# Fitting a nanobody to a DUF1491 domain-containing protein

A binder at this site has to cover exposed hydrophobic side chains while also satisfying the charged and polar groups among them. The target, a DUF1491 domain-containing protein from Alphaproteobacteria, presents a helix, neighbouring strands and loops, with greasy patches lying close to both lysines and aspartates. The structures described here are predictions, and every change in binding is a computational model's judgement of those interfaces, not a measurement.

Target sequence: MSLKAKMIVDIIRWSLERQGIQVYIEHKGDSDAGAIFIKHDKGGGLYDVYHRVNDNNIGKKIQFLKTFKEENLNIFFKKQTDIDGDLWLIEVVSKGFDLHSLFLKQDL

Starting nanobody: QVQLVESGGGLVQAGGSLRLSCAASGFTYSIIFMAWYRQAPGKEREWVAAIRVETGRTKYADSVKGRFTISRDNAKNTVYLQMNSLKPEDTAVYYCYVDGYDDYWGQGTQVTVSA

Co-folded model of the target and the binder:
């Protein structure tokens, strides 16, 4: 079945870090079954947010959710952690990296 | 067009049970979590229970913990609130809430618990 959440987080980190992209664990979640969010700091106060979804036919995938300005992003994640303290939040810092294409190529 | 349709409200005596349903339709984006809120007359809307769609994890307000159960039918995009051991202070309009691309609210369903 499904990989444990920590293993998925480690795969994401390794995939980015081997390309020289800085990745930070902003909120540590449950190692087994924690929900996974990724925020991509694009610079200029803009963040692309991705989350893992469950695809009934082919398993779990990382999908783009929305682009946020920083204030709205902070409100969004506070809401998520208030109802679910076991989530993972991963920060990716890169102004020029095409994170969308990375997640389209990876089955996670 | 996104639609949230609540049902299952009504009048019940203290100690009784009700089951609320919320059918979600028209979403083109993944739903992140589903929740129930309530608003009693003259009070602010308050959170009651939530379920994380990806993991099935649930969380409850202290005032309902042990009495209410939130659950979800993935095949139907429907969330339920089983309300047991109802008290007069549970009297409120109950609202379905969906967190997805944006925030979505249902129209509400009245629950009235008589002494």
């Amino acid at each position: 079945m499904s990989l444990k959440a920590k293993m998925i987080v480690d795969i994401i980190r390794w995939s980015l870090e081997r390309q020289g992209i800085q990745v930070y664990i902003e909120h540590k979640g449950d190692s087994d079954a924690g929900a996974i969010f990724i925020k991509h700091d694009k610079g200029g106060g803009l963040y692309d947010v991705y989350h893992r979804v469950n695809d009934n036919n082919i398993g779990k995938k990382i999908q783009f959710l929305k682009t946020f300005k920083e204030e709205n992003l902070n409100i969004f994640f506070k809401k998520q952690t208030d109802i679910d303290g076991d989530l993972w939040l991963i920060e990716v810092v890169s102004k020029g990296f095409d994170l969308h294409s990375l997640f389209l190529k990876q089955d996670l | 067009q996104v639609q949230l349709v609540e049902s299952g409200g009504g009048l019940v005596q203290a100690g009784g049970s009700l089951r609320l349903s919320c059918a979600a339709s028209g979403f083109t984006y993944s739903i992140i979590f589903m929740a129930w809120y309530r608003q009693a007359p003259g009070k602010e809307r308050e959170w009651v229970a939530a379920i994380r769609v990806e993991t099935g994890r649930t969380k409850y307000a202290d005032s309902v913990k042990g009495r209410f159960t939130i659950s979800r039918d993935n095949a139907k995009n429907t969330v339920y609130l089983q309300m047991n051991s109802l008290k007069p202070e549970d009297t409120a309009v109950y609202y379905c809430y969906v967190d997805g691309y944006d925030d979505y609210w249902g129209q509400g369903t009245q629950v009235t618990v008589s002494a």

Residues are numbered sequentially along each chain, without an antibody numbering scheme.

In the starting model, the binder's CDR1 lays I32 against target F37, L65 and F76, and F33 against K79, Q80 and I83 of the target helix. From CDR2, binder R52 reaches target Q80 and D84, while R57 pairs with target D30 and D86. CDR3 offers acidic side chains to target K66 and K79. Each round makes its substitutions in the running best and is compared with it.

## Round 1: S30->D and Y101->Q

Together, S30->D and Y101->Q are predicted to be neutral. In CDR1, binder S30 gives up its hydrogen bond to target Q63, and the aspartate sits against target V53, near the like charge of target D55. In CDR3, the glutamine adds a hydrogen bond to the backbone of target L65. A gain and a loss may be cancelling, and the starting design remains the running best.

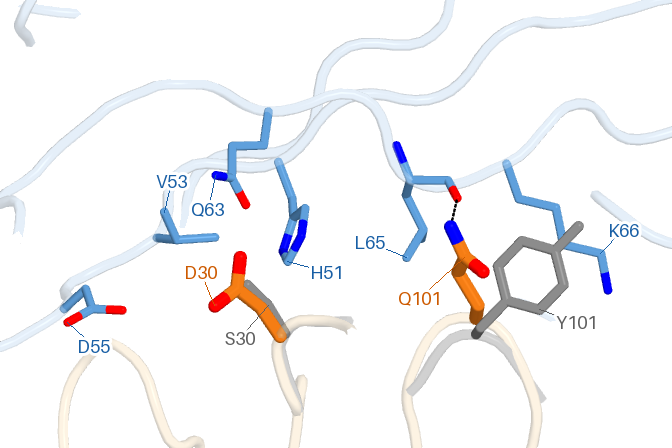
S30->D and Y101->Q near target V53, D55, Q63, L65 and K66, with old side chains in gray, new ones in orange and target residues in blue. In every panel, a dashed line is a polar contact in that particular model; the discussion ignores those that don't recur across predictions.

## Round 2: V53->P

With V53->P in the binder's CDR2, predicted binding is far weaker. The valine makes no lasting contact with the target, yet the variant cannot be placed reliably. Proline restricts the backbone and removes an amide hydrogen, so it may distort the loop that carries binder R52 and E54. The substitution is dropped.

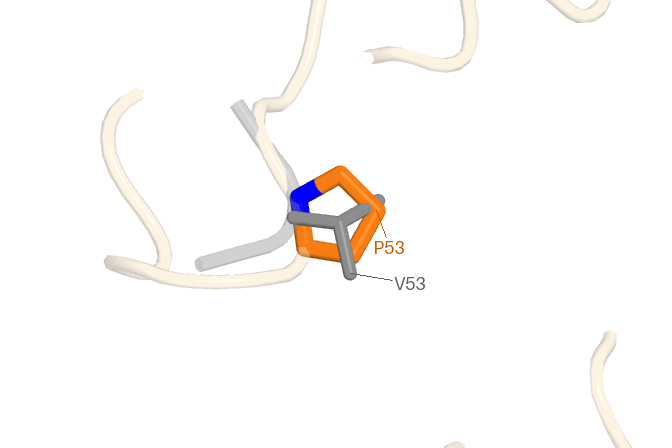
V53->P, with no target residue close enough to be drawn.

## Round 3: Y101->Q

On its own, Y101->Q scores above the starting design and becomes the running best. The tyrosine lay against target K66, whereas the glutamine rests on target L65 and hydrogen-bonds to its backbone. A flexible amide seems well suited to the exposed polar groups of this strand. Elsewhere, binder S30 gains a hydrogen bond to target H51, and binder R57 a salt bridge to target D84. The result suggests that S30->D offset this benefit in round 1.

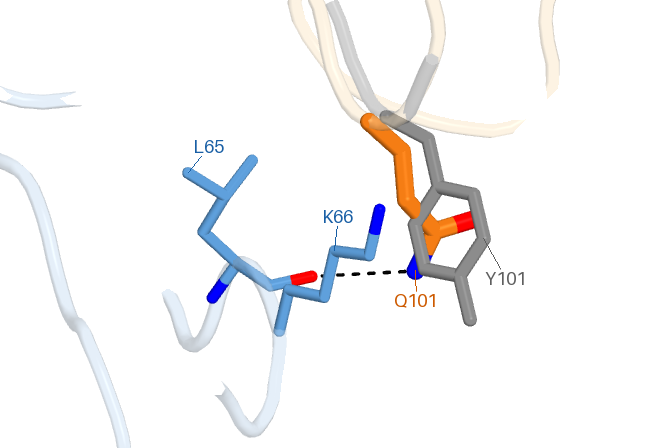
Y101->Q beside target L65 and K66.

## Round 4: F33->Y and R57->K

Combining F33->Y with R57->K is predicted to be strongly deleterious. Binder F33 had covered the target helix, and R57 had formed salt bridges with target D84 and D86. Both substitutions look conservative, but the variant has no dependable binding mode, so this round cannot show which is responsible. The running best is unchanged.

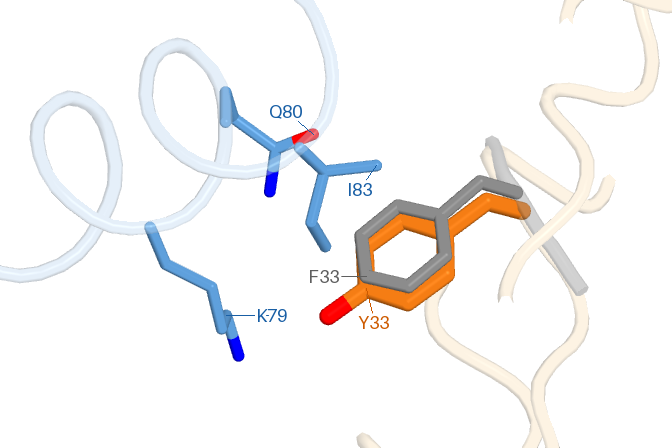
F33->Y with target K79, Q80 and I83.

## Round 5: G100->E

G100->E in CDR3 scores far below the running best and is set aside. The glycine only grazes target L65, and the model finds no convincing placement for the variant. A long, charged side chain may fit poorly beside that leucine, especially in a loop that is already acidic.

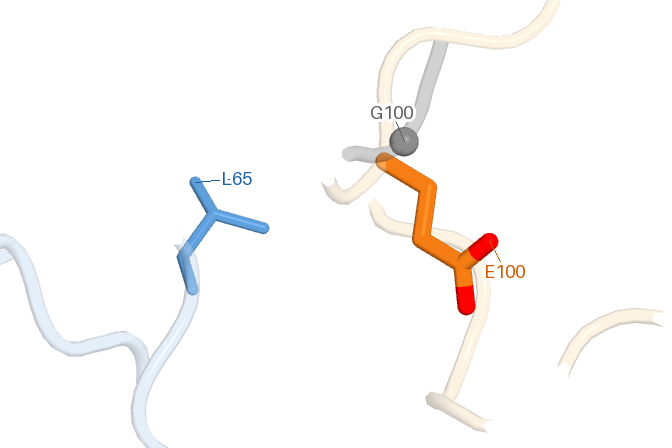
G100->E next to target L65.

## Round 6: F33->Y and D99->N

Predicted binding is much weaker when F33->Y is paired with D99->N, and neither is kept. Binder D99 had a salt bridge to target K79 and a hydrogen bond to target Q80, and asparagine lacks the charge for the former. The new complex is too uncertain to interpret. F33->Y is common to this round and round 4, which makes it a suspect.

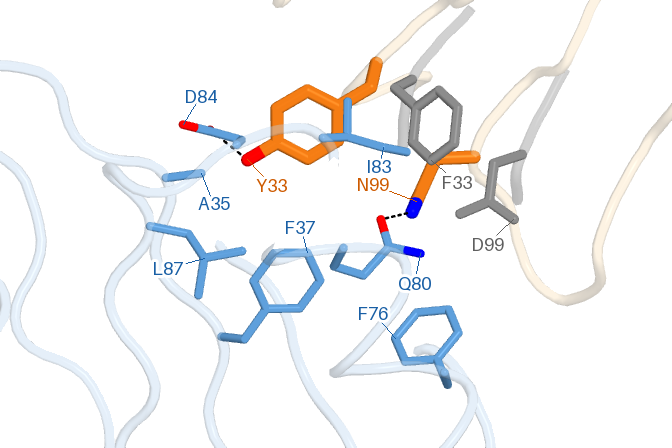
F33->Y and D99->N amid target F37, F76, Q80, I83 and D84.

## Round 7: S30->Y and R52->F

The pair S30->Y and R52->F scores below the running best and is not carried forward. Binder Y30 keeps a hydrogen bond to target H51 and spreads over target Q63 and L65. Binder F52 contacts target I83 and D84, but cannot reproduce the arginine's hydrogen bonds to Q80 or its salt bridge to D84. Binder F33 and A50 also lose some contact with the helix. Losing the arginine's polar network is a plausible cause, although neither substitution is tested alone.

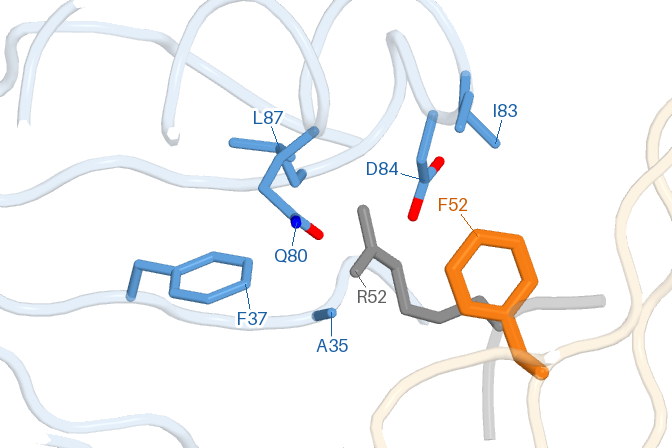
R52->F among target A35, F37, Q80, I83 and D84.

## Round 8: I32->V and R57->K

With I32->V and R57->K, predicted binding is stronger, and both enter the running best. The shorter valine still meets target F37 and L65 but no longer reaches F76. The lysine preserves the salt bridges to target D84 and D86. These contacts do not explain the gain, and the credit cannot be divided. R57->K is evidently acceptable in this setting, which adds to the suspicion of F33->Y in round 4.

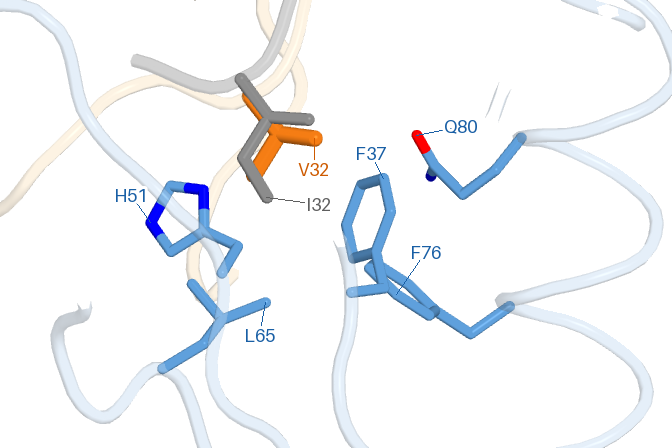
I32->V with target F37, H51, L65 and F76.

## Round 9: F33->L and T55->R

F33->L together with T55->R is predicted to be highly deleterious, so the running best stands. The leucine retains target I83 but loses K79 and Q80. The arginine, replacing a threonine that sat on target A35, gains salt bridges to target D84 and D86 and a hydrogen bond to the backbone of target A33.

Meanwhile, binder E54 loses its hydrogen bond to the target I36 backbone and its salt bridge to target R52, and binder D103 parts from target K79. The new charge pairs apparently fail to make up for the disruption around them.

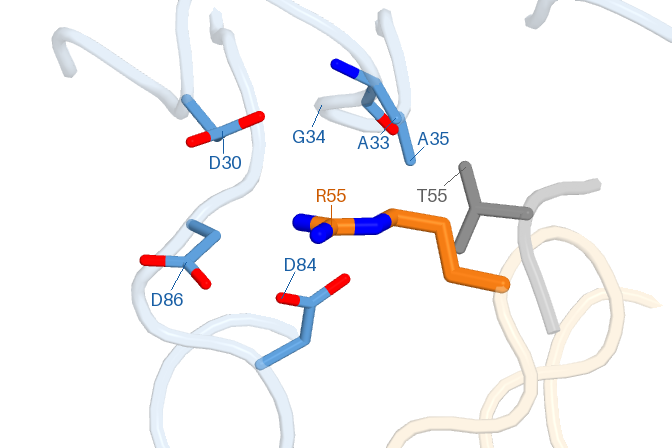
T55->R near target A33, G34, A35, D84 and D86.

## Round 10: F33->Y

Alone, F33->Y scores far below the running best and is discarded. The ring still lies against target K79, Q80 and I83, but the salt bridge from binder D103 to target K79 disappears. The added hydroxyl may crowd a closely fitted spot or be costly to shield from water. This substitution could by itself account for rounds 4 and 6, leaving the effect of D99->N unknown.

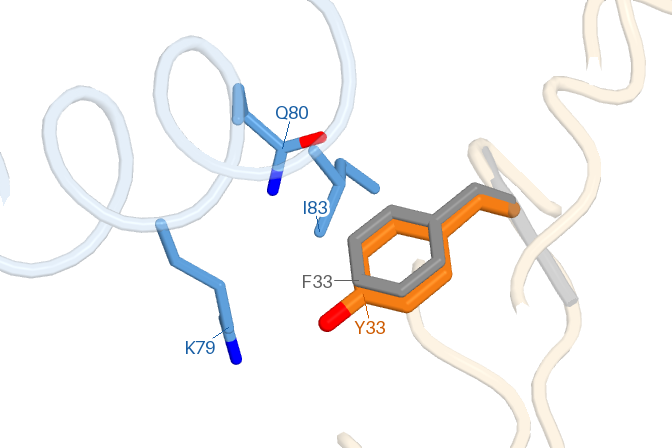
F33->Y against target K79, Q80 and I83.

## Round 11: Y97->W and D102->G

Predicted binding becomes far weaker with Y97->W and D102->G in CDR3. Binder Y97 had hydrogen-bonded to target K79, and D102 had paired with target K66. The variant cannot be positioned with confidence and is dropped. The tryptophan's bulk, the missing charge or a looser loop could each contribute.

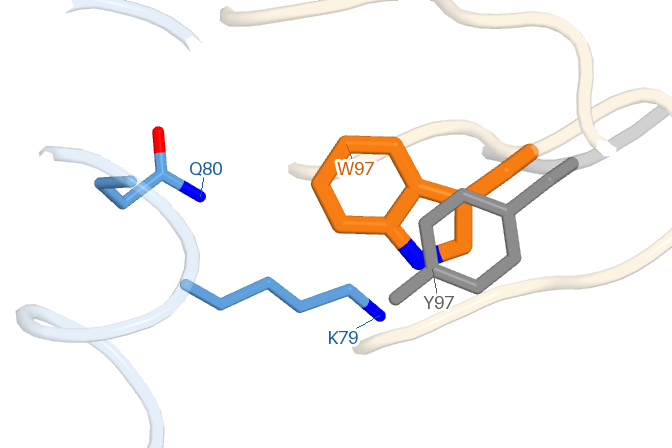
Y97->W near target K79 and Q80.

## Round 12: I31->V

I31->V in CDR1 is predicted to be neutral and is not adopted. Either side chain only brushes target H51, so removing a methyl group probably matters little. Binder V32 gains contact with target H51, while binder Q101 no longer rests on target L65.

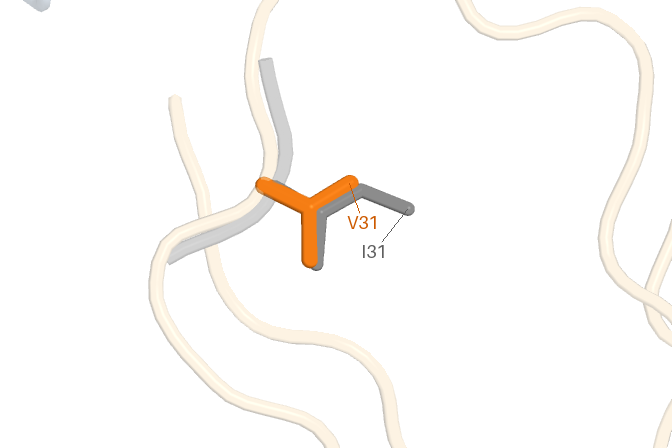
I31->V, with no target residue near enough to appear.

## Round 13: V32->R

V32->R scores well below the running best, a large drop, and the valine stays. It sits on target F37 and L65, whereas the arginine variant yields no trustworthy complex. This hydrophobic patch accommodates isoleucine or valine, but probably offers neither room nor a partner for a long, charged side chain.

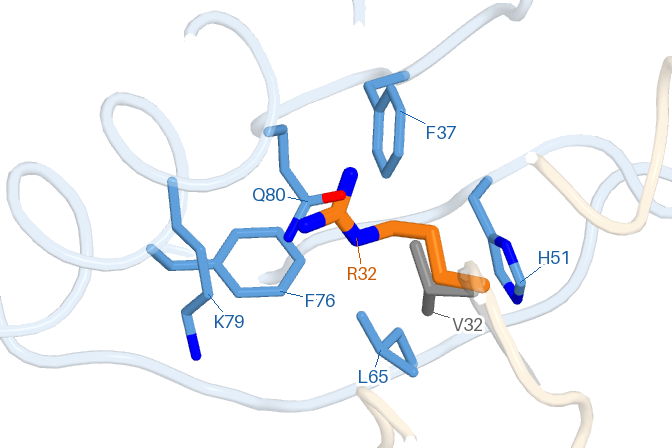
V32->R laid onto the earlier design's pose, with target F37, H51, L65 and F76.

## Round 14: A50->V

A50->V in CDR2 is predicted to be strongly deleterious and is left out. Both residues contact target I83, and the only visible loss is binder K57 no longer lying against target D86. That hardly explains so large an effect. Possibly the branched valine needs more space than I83 allows.

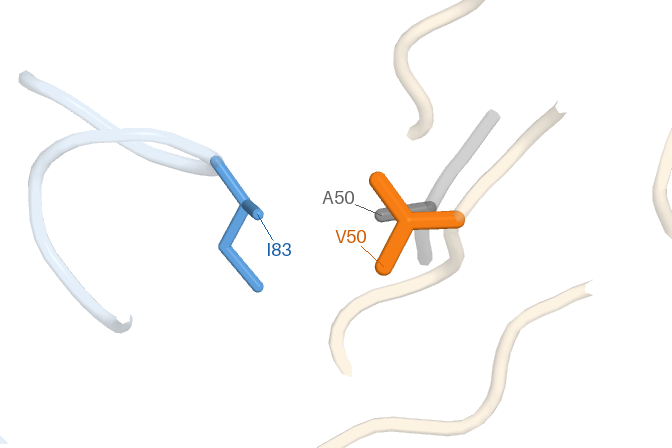
A50->V beside target I83.

## Round 15: F33->K and D103->W

For F33->K with D103->W, predicted binding is much weaker, and the running best is retained. No reliable arrangement of the complex emerges. The pair would put a positive charge near target K79 while removing binder D103, a salt-bridge partner of that lysine. Either change could be costly.

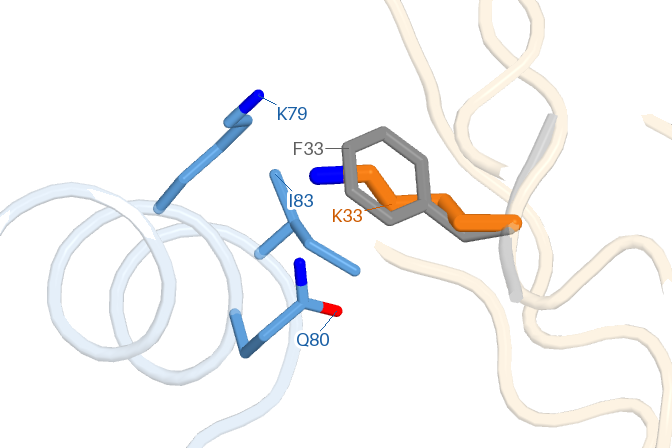
F33->K laid onto the earlier design's pose, with target K79, Q80 and I83.

## Round 16: T55->I

T55->I scores far below the running best and is rejected. The threonine sits on target A35, while the isoleucine makes only glancing contact with target A33, A35 and D84. As in round 9, binder E54 loses its links to target I36 and R52. A larger residue at binder position 55 appears to disturb the neighbouring glutamate.

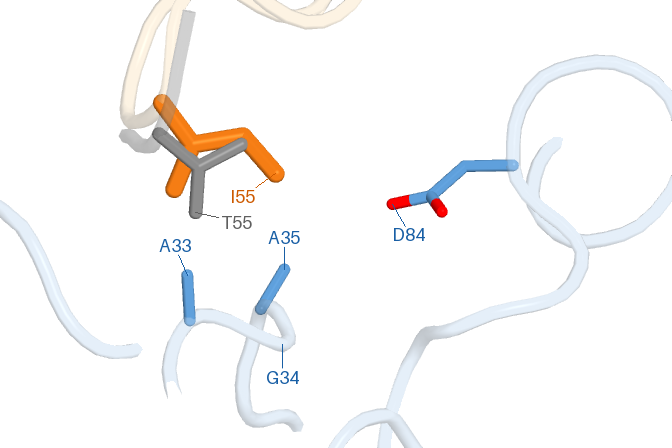
T55->I near target A33, G34, A35 and D84.

## Round 17: Y97->L

Y97->L leaves predicted binding about the same, and the tyrosine is kept. The hydrogen bond to target K79 disappears, and the leucine finds no persistent contact. That bond seems dispensable, perhaps because binder D99 and D103 already serve the same lysine.

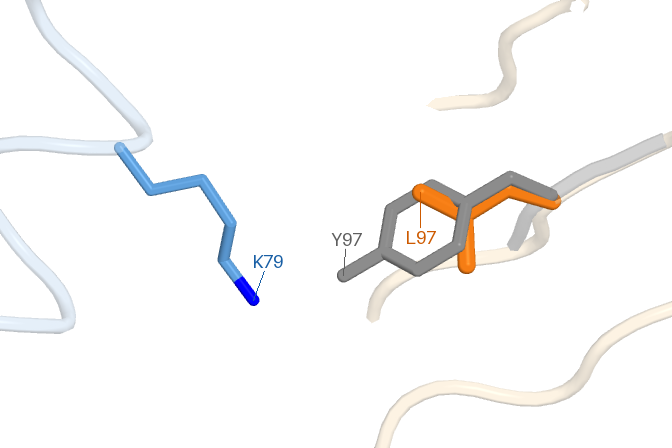
Y97->L with target K79.

## Round 18: Y29->S and G100->S

Y29->S and G100->S are jointly predicted to be beneficial, and both join the running best. Binder position 29 has no regular target contact before or after, and S100, like the glycine, only skims target L65. Binder V32 gains contact with target H51, but it also did so in neutral round 12. The contacts therefore leave the gain unexplained, and an effect on loop shape is one possibility. Position 100 accepts a small serine here, in contrast to the glutamate of round 5.

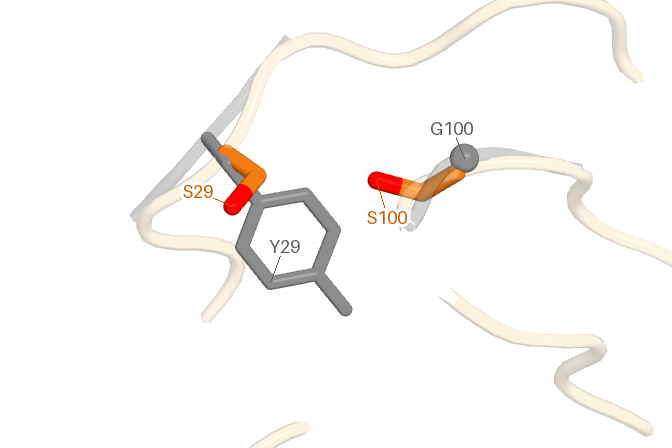
Y29->S and G100->S, with no target residue within drawing range.

## Round 19: K59->W

With K59->W in CDR2, predicted binding is far weaker, so the lysine remains. It runs along target I83 and hydrogen-bonds to the backbone of target D82. The tryptophan variant has no credible placement, perhaps because a rigid ring cannot mimic that slender chain with its charged tip.

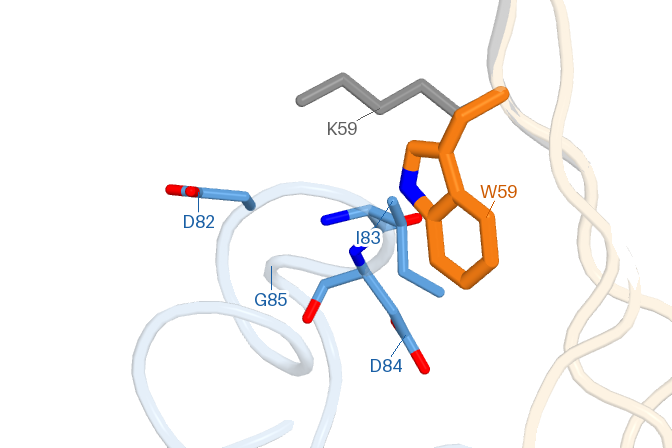
K59->W laid onto the earlier design's pose, with target D82, I83, D84 and G85.

## The resulting design

The best design overall is that of round 18, carrying Y29->S, I32->V, R57->K, G100->S and Y101->Q. It scores far above the starting nanobody, and its interface is predicted with confidence.

Final nanobody: QVQLVESGGGLVQAGGSLRLSCAASGFTSSIVFMAWYRQAPGKEREWVAAIRVETGKTKYADSVKGRFTISRDNAKNTVYLQMNSLKPEDTAVYYCYVDSQDDYWGQGTQVTVSA

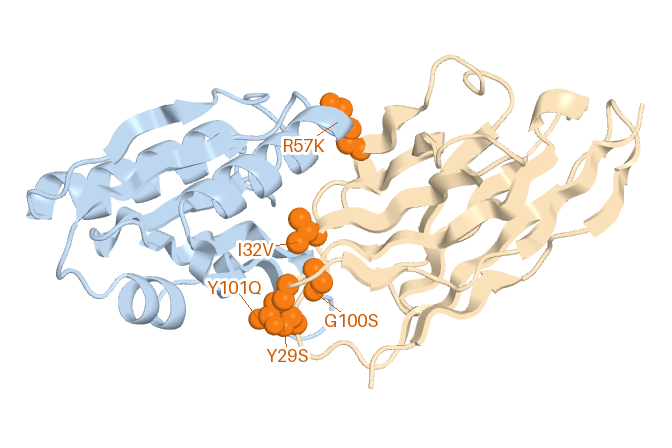
The final complex, with the target in pale blue, the binder in pale orange and side chains that differ from the start as orange spheres.

## What this target wants from a binder

The predictions favor closely fitted hydrophobic contacts. Binder F33 covers target K79, Q80 and I83, and even tyrosine is a poor replacement. A small alanine at binder position 50 suits target I83, and a compact aliphatic residue at 32 suits target F37 and L65.

Around these, the favored designs match polar groups. Binder R52 engages target Q80 and D84, K57 pairs with target D84 and D86, and K59 reaches the target D82 backbone. Binder E54, with the small T55 beside it, meets target I36 and R52. Glutamine at binder position 101 bonds to the target L65 backbone. Binder D99, D102 and D103 face target K79 and K66, although their individual contributions are not isolated.

The predictions argue against extra bulk at binder positions 50, 55 and 59, arginine at 32, glutamate at 100, proline at 53 and probably aspartate at 30. Positions 31 and 97 tolerate the smaller aliphatic residues tried. Overall, the modelled gains come from modest substitutions that leave the central packing and charge pairs in place.